Nanobody designs against a Corynebacterium polyketide cyclase / dehydrase and lipid transport protein

Target sequence: METSDSRHISVLSSADVQTIYDLARDLPQLPTWASGLAAGNLRLIDENRVELDSPMGQVLTTFTPRNDLGILDHIVVLPDGQEVLNPFRVVPHFLGSELIFTVRQGGDSEENFAADCQAVQADLERLVALAEGQG

Starting nanobody sequence: EVQLVESGGGLVQPGGSLRLSCAASGRTSSIKAVGWFRQAPGKGRELVASIFSSTGGTYYPDSVEGRFTISRDNAKRMVYLQMNSLRAEDTAVYYCAAPGSLKYELRPDYWGQGTQVTVSS

Structure prediction before any mutation:
């Protein structure tokens, strides 16, 4: 791997931190906003872990335990055993809250990296839309 | 865009071996993983092996582990499936496929046309 980069995707919301956090941490509801998940393929293992029976093999995602710090970091274990950390935070903002998700390029091409960033942007916008609709 | 083309299928006796090939062309740098799938008559597609580009790591479902081996030749842009000790129930159309993203669901977005493997006396 010759180069690697990170992109921090941020989205503002008028909803407060707790509203965003509770929605994002409601693991059975991940498919309602996270575009890479299909309903019915996700199985809750315990309060912090979900397993996905993906077409390419099993994927395990482990979230940081529930906390008051806005930390939604999670580790994805791919079918070959490799681990991917997705840093994800929600923090206070004077307009409400700010979501921050770090996308890492790893060994991806620039095209795939850009596409991943766009997909994350869209996912965060859906999460915000859900949070703001609860109103 | 990515194009995947399978080859190497055919008729083989029980206990025999075949090696399937998957040639990738187009934006091959965007291929993050390749899976081999099979579809027997009247059944859905099922994964038989996958290989991941960055690690070279592999995954096999329990039903085929030990008889099938997936491998990759990066210089030739090829992925192979070595199938040994073939049985009648291995008769199927075999497809290679690749997902567009590794984020959450590893749903294949790119599929080859398929190659027929028939195991028969």
């Amino acid at each position: 791997m010759e180069t690697s980069d990170s992109r921090h995707i941020s989205v503002l919301s008028s909803a407060d931190v707790q509203t965003i956090y509770d929605l994002a941490r409601d693991l059975p509801q991940l498919p309602t906003w996270a575009s890479g998940l299909a309903a019915g393929n996700l199985r809750l293992i315990d309060e912090n872990r979900v397993e996905l029976d993906s077409p390419m093999g099993q994927v395990l995602t482990t979230f940081t335990p529930r906390n008051d710090l806005g930390i939604l970091d999670h580790i994805v274990v791919l079918p070959d055993g490799q681990e991917v950390l997705n840093p994800f935070r929600v923090v206070p903002h004077f307009l409400g809250s700010e979501l921050i998700f770090t996308v890492r390029q790893g060994g991806d091409s620039e095209e795939n990296f850009a596409a991943d960033c766009q997909a994350v942007q869209a996912d965060l916008e859906r999460l915000v839309a859900l949070a703001e609709g609860q109103g | 865009e990515v194009q995947l083309v399978e080859s190497g299928g055919g008729l083989v006796q029980p206990g025999g071996s075949l090696r399937l090939s998957c040639a990738a062309s187009g934006r091959t740098s965007s291929i993050k993983a390749v899976g081999w799938f099979r579809q027997a008559p009247g059944k859905g597609r099922e994964l038989v092996a996958s290989i991941f580009s960055s690690t070279g790591g592999t995954y096999y479902p329990d039903s085929v582990e030990g008889r099938f081996t997936i491998s990759r030749d990066n210089a030739k842009r090829m992925v192979y499936l070595q199938m040994n000790s073939l049985r009648a129930e291995d008769t199927a159309v075999y497809y290679c496929a690749a997902p567009g993203s590794l984020k959450y669901e590893l749903r294949p977005d790119y599929w080859g046309q398929g190659t027929q493997v028939t195991v028969s006396s």

The site combines the target's loops around Met56 and Pro79 with a nearby helix carrying Asn112 and Asp116. The starting nanobody, which is the first lead, meets it mainly through CDR2, CDR3 and framework residues Phe37 and Leu47. Numbering is sequential along each chain, with no antibody scheme, and all substitutions are in the binder. Every structure and outcome here is computed, and none is measured.

S50K/Y104F/L106T is predicted to be severely damaging. In the current lead, binder Ser50 hydrogen-bonds to the target's Met56 backbone, Tyr104 grazes target Gly36 and Phe101, and Leu106 rests against target Ser54, Met56 and Pro79. The variant has no reliable pose, so the cause is unclear, though a long, charged lysine may fit poorly where serine sits.

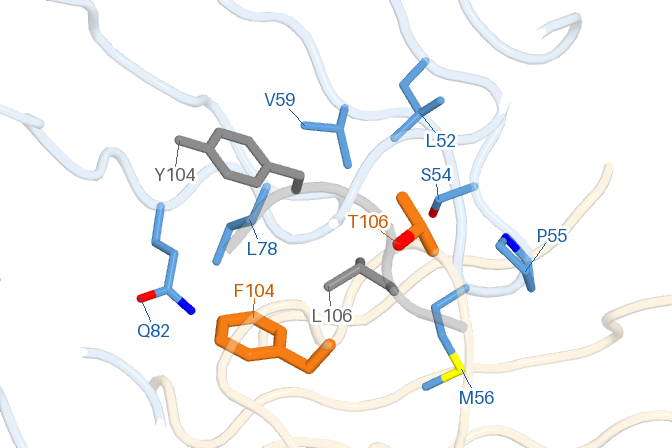
Y104F and L106T laid onto the earlier pose near target Met56 and Leu78, with old side chains gray, new ones orange and target residues blue. Dashes in these pictures mark polar contacts in a single prediction; the text counts only contacts that most of the models share.

S30N is predicted to be tolerated. Ser30 in CDR1 only brushes target Ser109 and Asn112, whereas asparagine hydrogen-bonds to Ser109 and makes a backbone hydrogen bond with Asn112. These bonds bring no net gain, perhaps because water serves such polar groups equally well. The substitution is not kept.

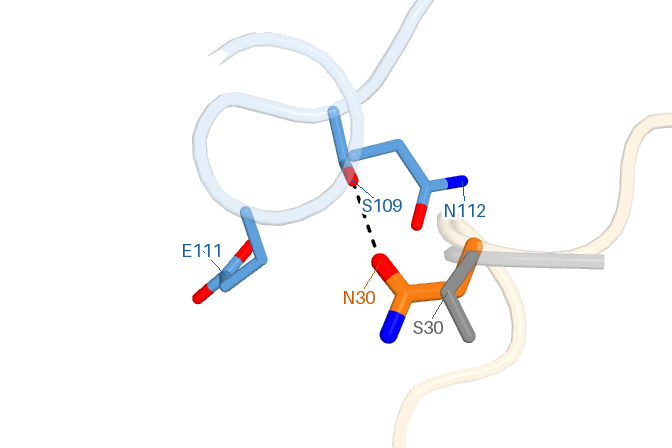
S30N beside target Ser109, Glu111 and Asn112.

S29G/I31P/S50N is also predicted to be tolerated, and the lead stays. CDR1 positions 29 and 31 have little or no contact with the target, before or after. Binder Asn50 preserves the hydrogen bond to the target's Met56 backbone and adds packing there, suggesting that another small polar side chain can do serine's job.

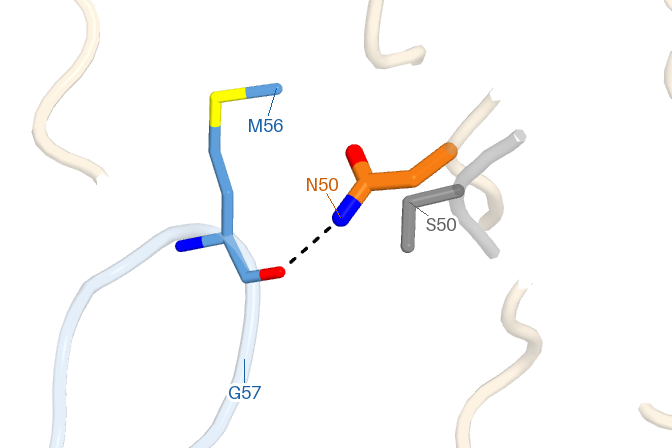
S50N with target Met56 and Gly57.

The calculation favors Y59F/P99A, which becomes the current lead. In CDR2, Phe59 covers target Gly57 and Pro79 as tyrosine does, and reaches Gln58 too. In CDR3, Ala99 has less contact with target Met56 than proline, while binder Ser50 and Pro108 now pack against that methionine. The binder may settle better around it, but neither substitution is tested alone.

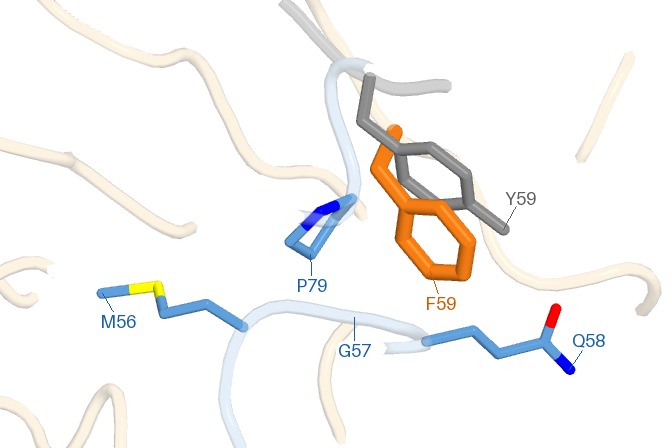
Y59F beside target Gly57, Gln58 and Pro79.

F59L is disfavored by the calculation. Leucine only skims target Met56, Gly57 and Pro79. Despite some new contacts elsewhere, binder Ser50 loses its hold on Met56, and Thr55 stops packing on target Gln82. A flat ring probably covers this backbone-rich surface better than a branched side chain and helps seat CDR2.

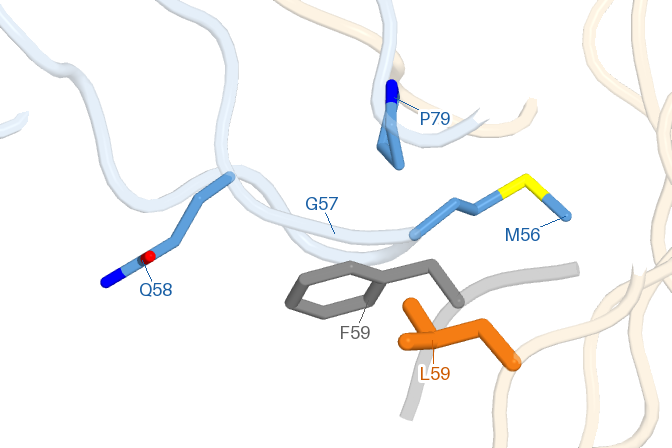
F59L with target Met56, Gly57, Gln58 and Pro79.

S50N/T55I is predicted to be highly damaging. Binder Asn50 retains serine's contacts with target Met56, but Ile55 cannot supply threonine's hydrogen bond to target Asp80 and no longer lies against Gln82. Since S50N is tolerated in an earlier combination, the missing hydroxyl at position 55 is the likelier cause.

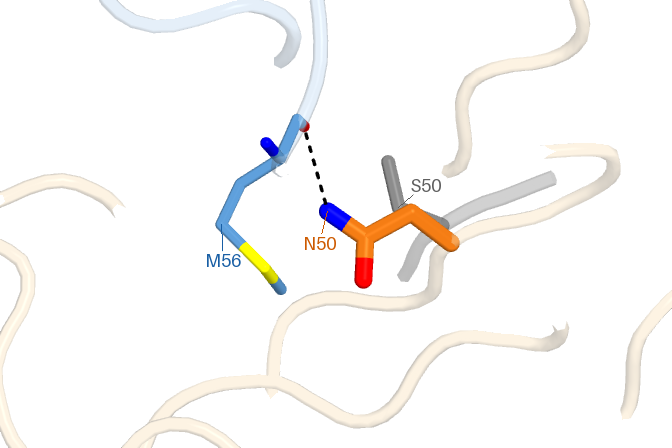
S50N next to target Met56.

L102P/L106I comes out as tolerated, leaving the lead in place. In CDR3, Pro102 gives up leucine's contact with target Leu78. Ile106 still packs against target Met56 and Pro79, adds Val59, and makes backbone hydrogen bonds with Ser54 and Met56. The gains and losses may cancel, and isoleucine appears to suit this nonpolar patch.

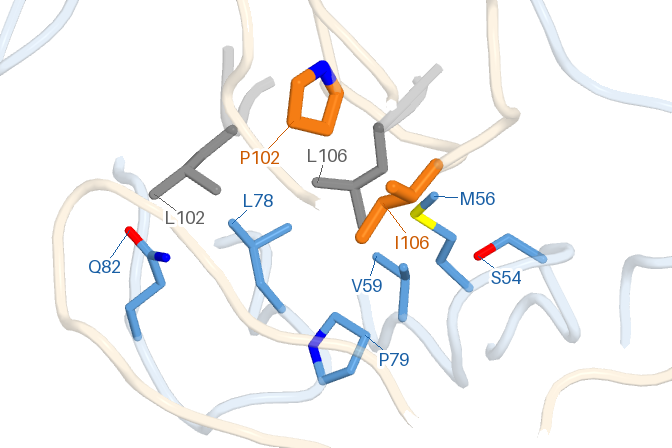
L106I and L102P near target Ser54, Met56, Val59, Leu78 and Pro79.

G35K/Y104N is strongly disfavored by the calculation. In the current lead, binder Gly35 lies just within reach of target Met56, and Tyr104 lightly touches target Ser35, Leu52, Ser54 and Asp123. No dependable pose emerges for the variant. Burying a charge beside methionine or removing a large ring could each be costly, and the two cannot be separated.

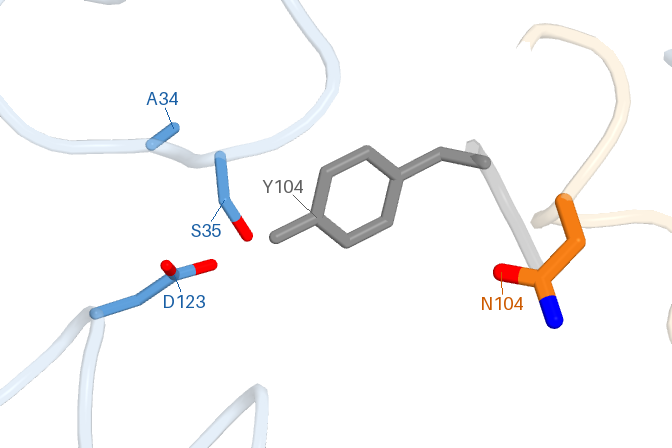
Y104N laid onto the earlier pose, with target Ala34, Ser35 and Asp123.

G57F/L102R is predicted to be damaging. Binder Phe57 packs on target Pro79 and Asp80, where glycine hardly reaches, and Arg102 trades leucine's contact with target Leu78 for a salt bridge to Asp116. However, the pose shifts and binder Ser50 lets go of target Met56. The new contacts seem not to repay that disturbance.

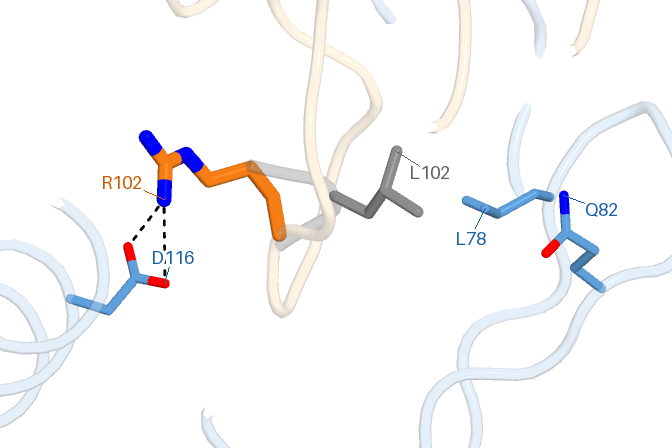
L102R with target Leu78, Gln82 and Asp116.

K103G is predicted to be advantageous and is carried forward. Lys103 in CDR3 packs on target Asp116 and hydrogen-bonds to the target's Arg104 backbone, while glycine makes only glancing contacts. Its neighbors gain: binder Ser101 now hydrogen-bonds to target Asp108, and Tyr104 packs on target Gly36. Glycine's small size and flexibility may let the loop seat more closely.

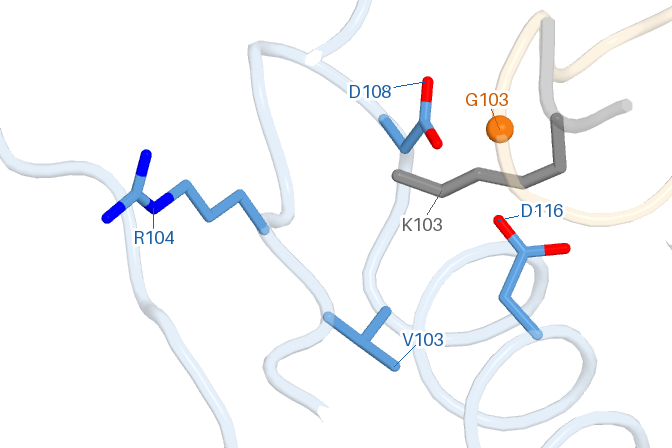
K103G near target Arg104, Asp108 and Asp116.

S54A/F59Y/G100L is favored by the calculation and takes over as the current lead. Binder Ala54 loses serine's hydrogen bond to target Gln82, and the restored Tyr59 covers the same target residues as phenylalanine. Binder Leu100 only brushes target Asp108 and Asn112, without glycine's backbone hydrogen bond to Asn112. These contacts do not explain the gain.

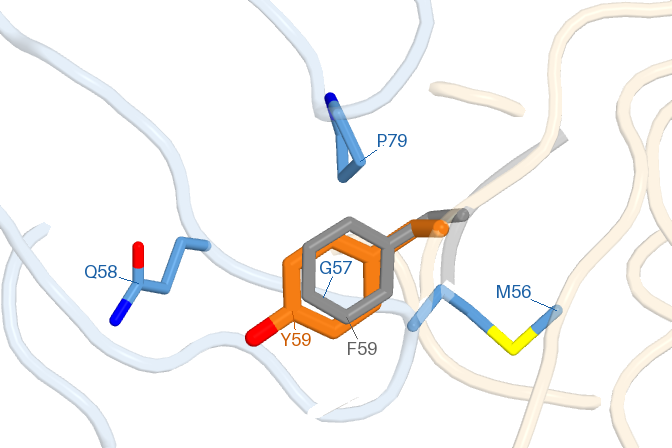
F59Y beside target Gly57, Gln58 and Pro79.

For L100Y/S101V, the predicted effect is severely damaging. Binder Tyr100, like leucine, scarcely meets the target. Val101 loses serine's hydrogen bond to target Asp108 and its packing on Asn112, and binder Phe37 leaves target Met56. The lost bond, the bulkier ring or a reshaped CDR3 could be responsible, and new salt bridges from CDR1 do not compensate.

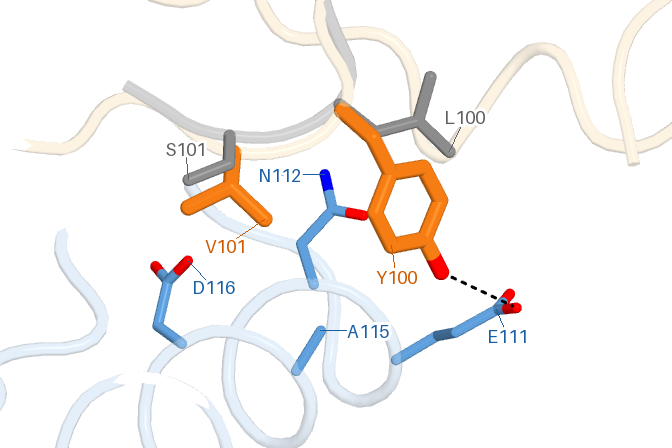
S101V and L100Y near target Asn112 and Asp116, with the old binder laid onto the new pose.

The calculation strongly disfavors T55V/S101L/Y104R. In the current lead, binder Tyr104 lies among target Gly36, Leu37, Phe101, Asp116, Ala119 and Val120 and hydrogen-bonds to Asp123. Arginine forms a salt bridge with Asp116 but covers less of this largely nonpolar pocket and misses Asp123. Binder Val55 and Leu101 also lose the hydrogen bonds to target Asp80 and Asp108, respectively. Any of the substitutions may contribute.

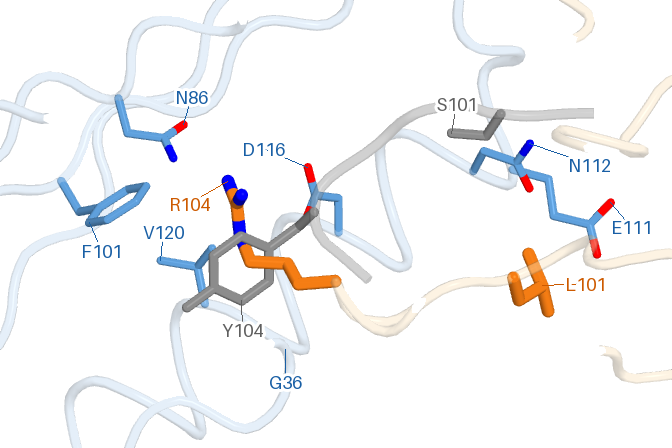
Y104R and S101L with target Phe101, Asn112, Asp116 and Val120.

G35M/P108L is predicted to be advantageous, giving a new lead. Binder Met35 packs against target Met56, which glycine hardly touches, and Leu108 extends proline's contact with Met56 to Pro55. Binder Phe52 and Leu102 also close in on Met56 as Phe37 leaves it. A fuller nonpolar enclosure of the methionine plausibly explains the pair's benefit.

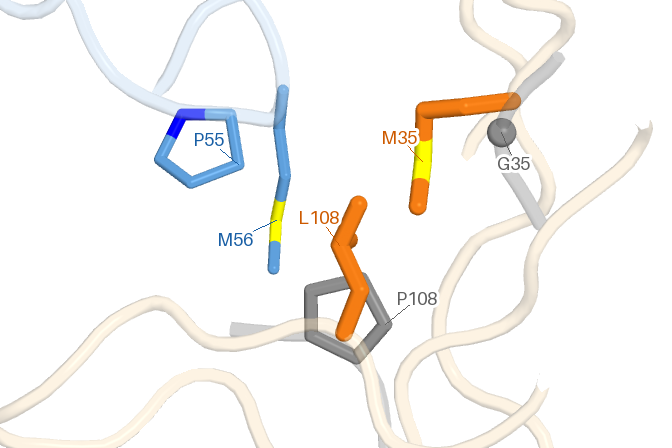
P108L and G35M around target Pro55 and Met56.

S101I is predicted to be tolerated and is not adopted. The binder's isoleucine gives up the hydrogen bond to target Asp108 but packs against target Gly106, Gly107 and Asn112, while binder Leu102 gains a backbone hydrogen bond with Gly106. The serine hydroxyl thus appears replaceable, so its loss alone is unlikely to explain the earlier outcomes with valine and leucine.

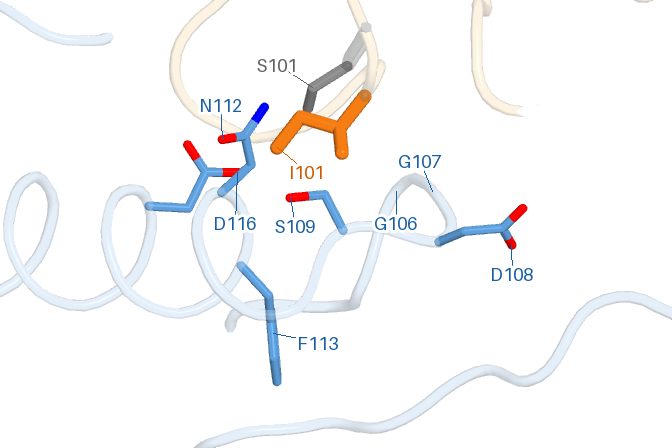
S101I beside target Gly106, Gly107, Asp108 and Asn112.

The best design overall carries G35M/S54A/P99A/G100L/K103G/P108L, with position 59 back at tyrosine. The calculation favors it over the start by a wide margin and models its interface with confidence.

Final nanobody sequence: EVQLVESGGGLVQPGGSLRLSCAASGRTSSIKAVMWFRQAPGKGRELVASIFSATGGTYYPDSVEGRFTISRDNAKRMVYLQMNSLRAEDTAVYYCAAALSLGYELRLDYWGQGTQVTVSS

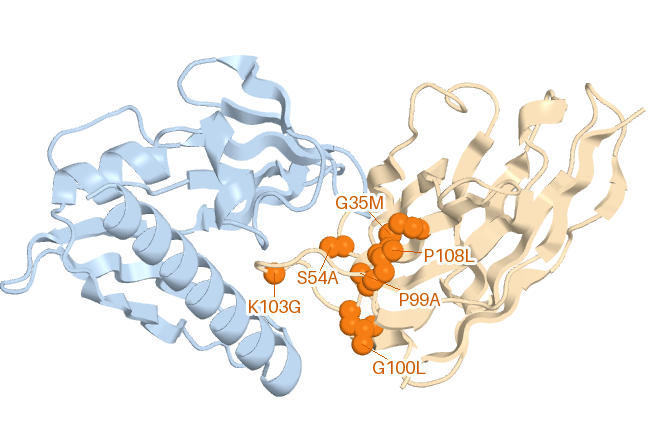
The final complex, with the target pale blue, the binder pale orange and side chains that differ from the start as orange spheres.

The predictions favor a binder that surrounds target Met56 and the adjacent Pro55 and Leu78 with nonpolar side chains, here Met35, Phe37, Leu47, Phe52, Leu102, Leu106 and Leu108. In CDR2 they favor a small hydrogen-bonding residue at 50 for the target's Met56 backbone, threonine at 55 for target Asp80, and tyrosine or phenylalanine at 59 over target Gly57 to Pro79. In CDR3 they favor glycine over lysine at 103, next to a Tyr104 that fills the pocket by target Phe101 and bonds to Asp123. Binder Arg107 supplies a salt bridge to target Asp116, and position 101 accepts serine or isoleucine.

Leucine at binder position 59 is disfavored. The predictions also argue against lysine at 35 or 50, nonpolar replacements for Thr55, and replacing Tyr104, although these are seen only in combinations. Arginine at 102 or 104 reaches target Asp116 only in disfavored designs, so a new salt bridge appears to be a poor trade for existing nonpolar packing.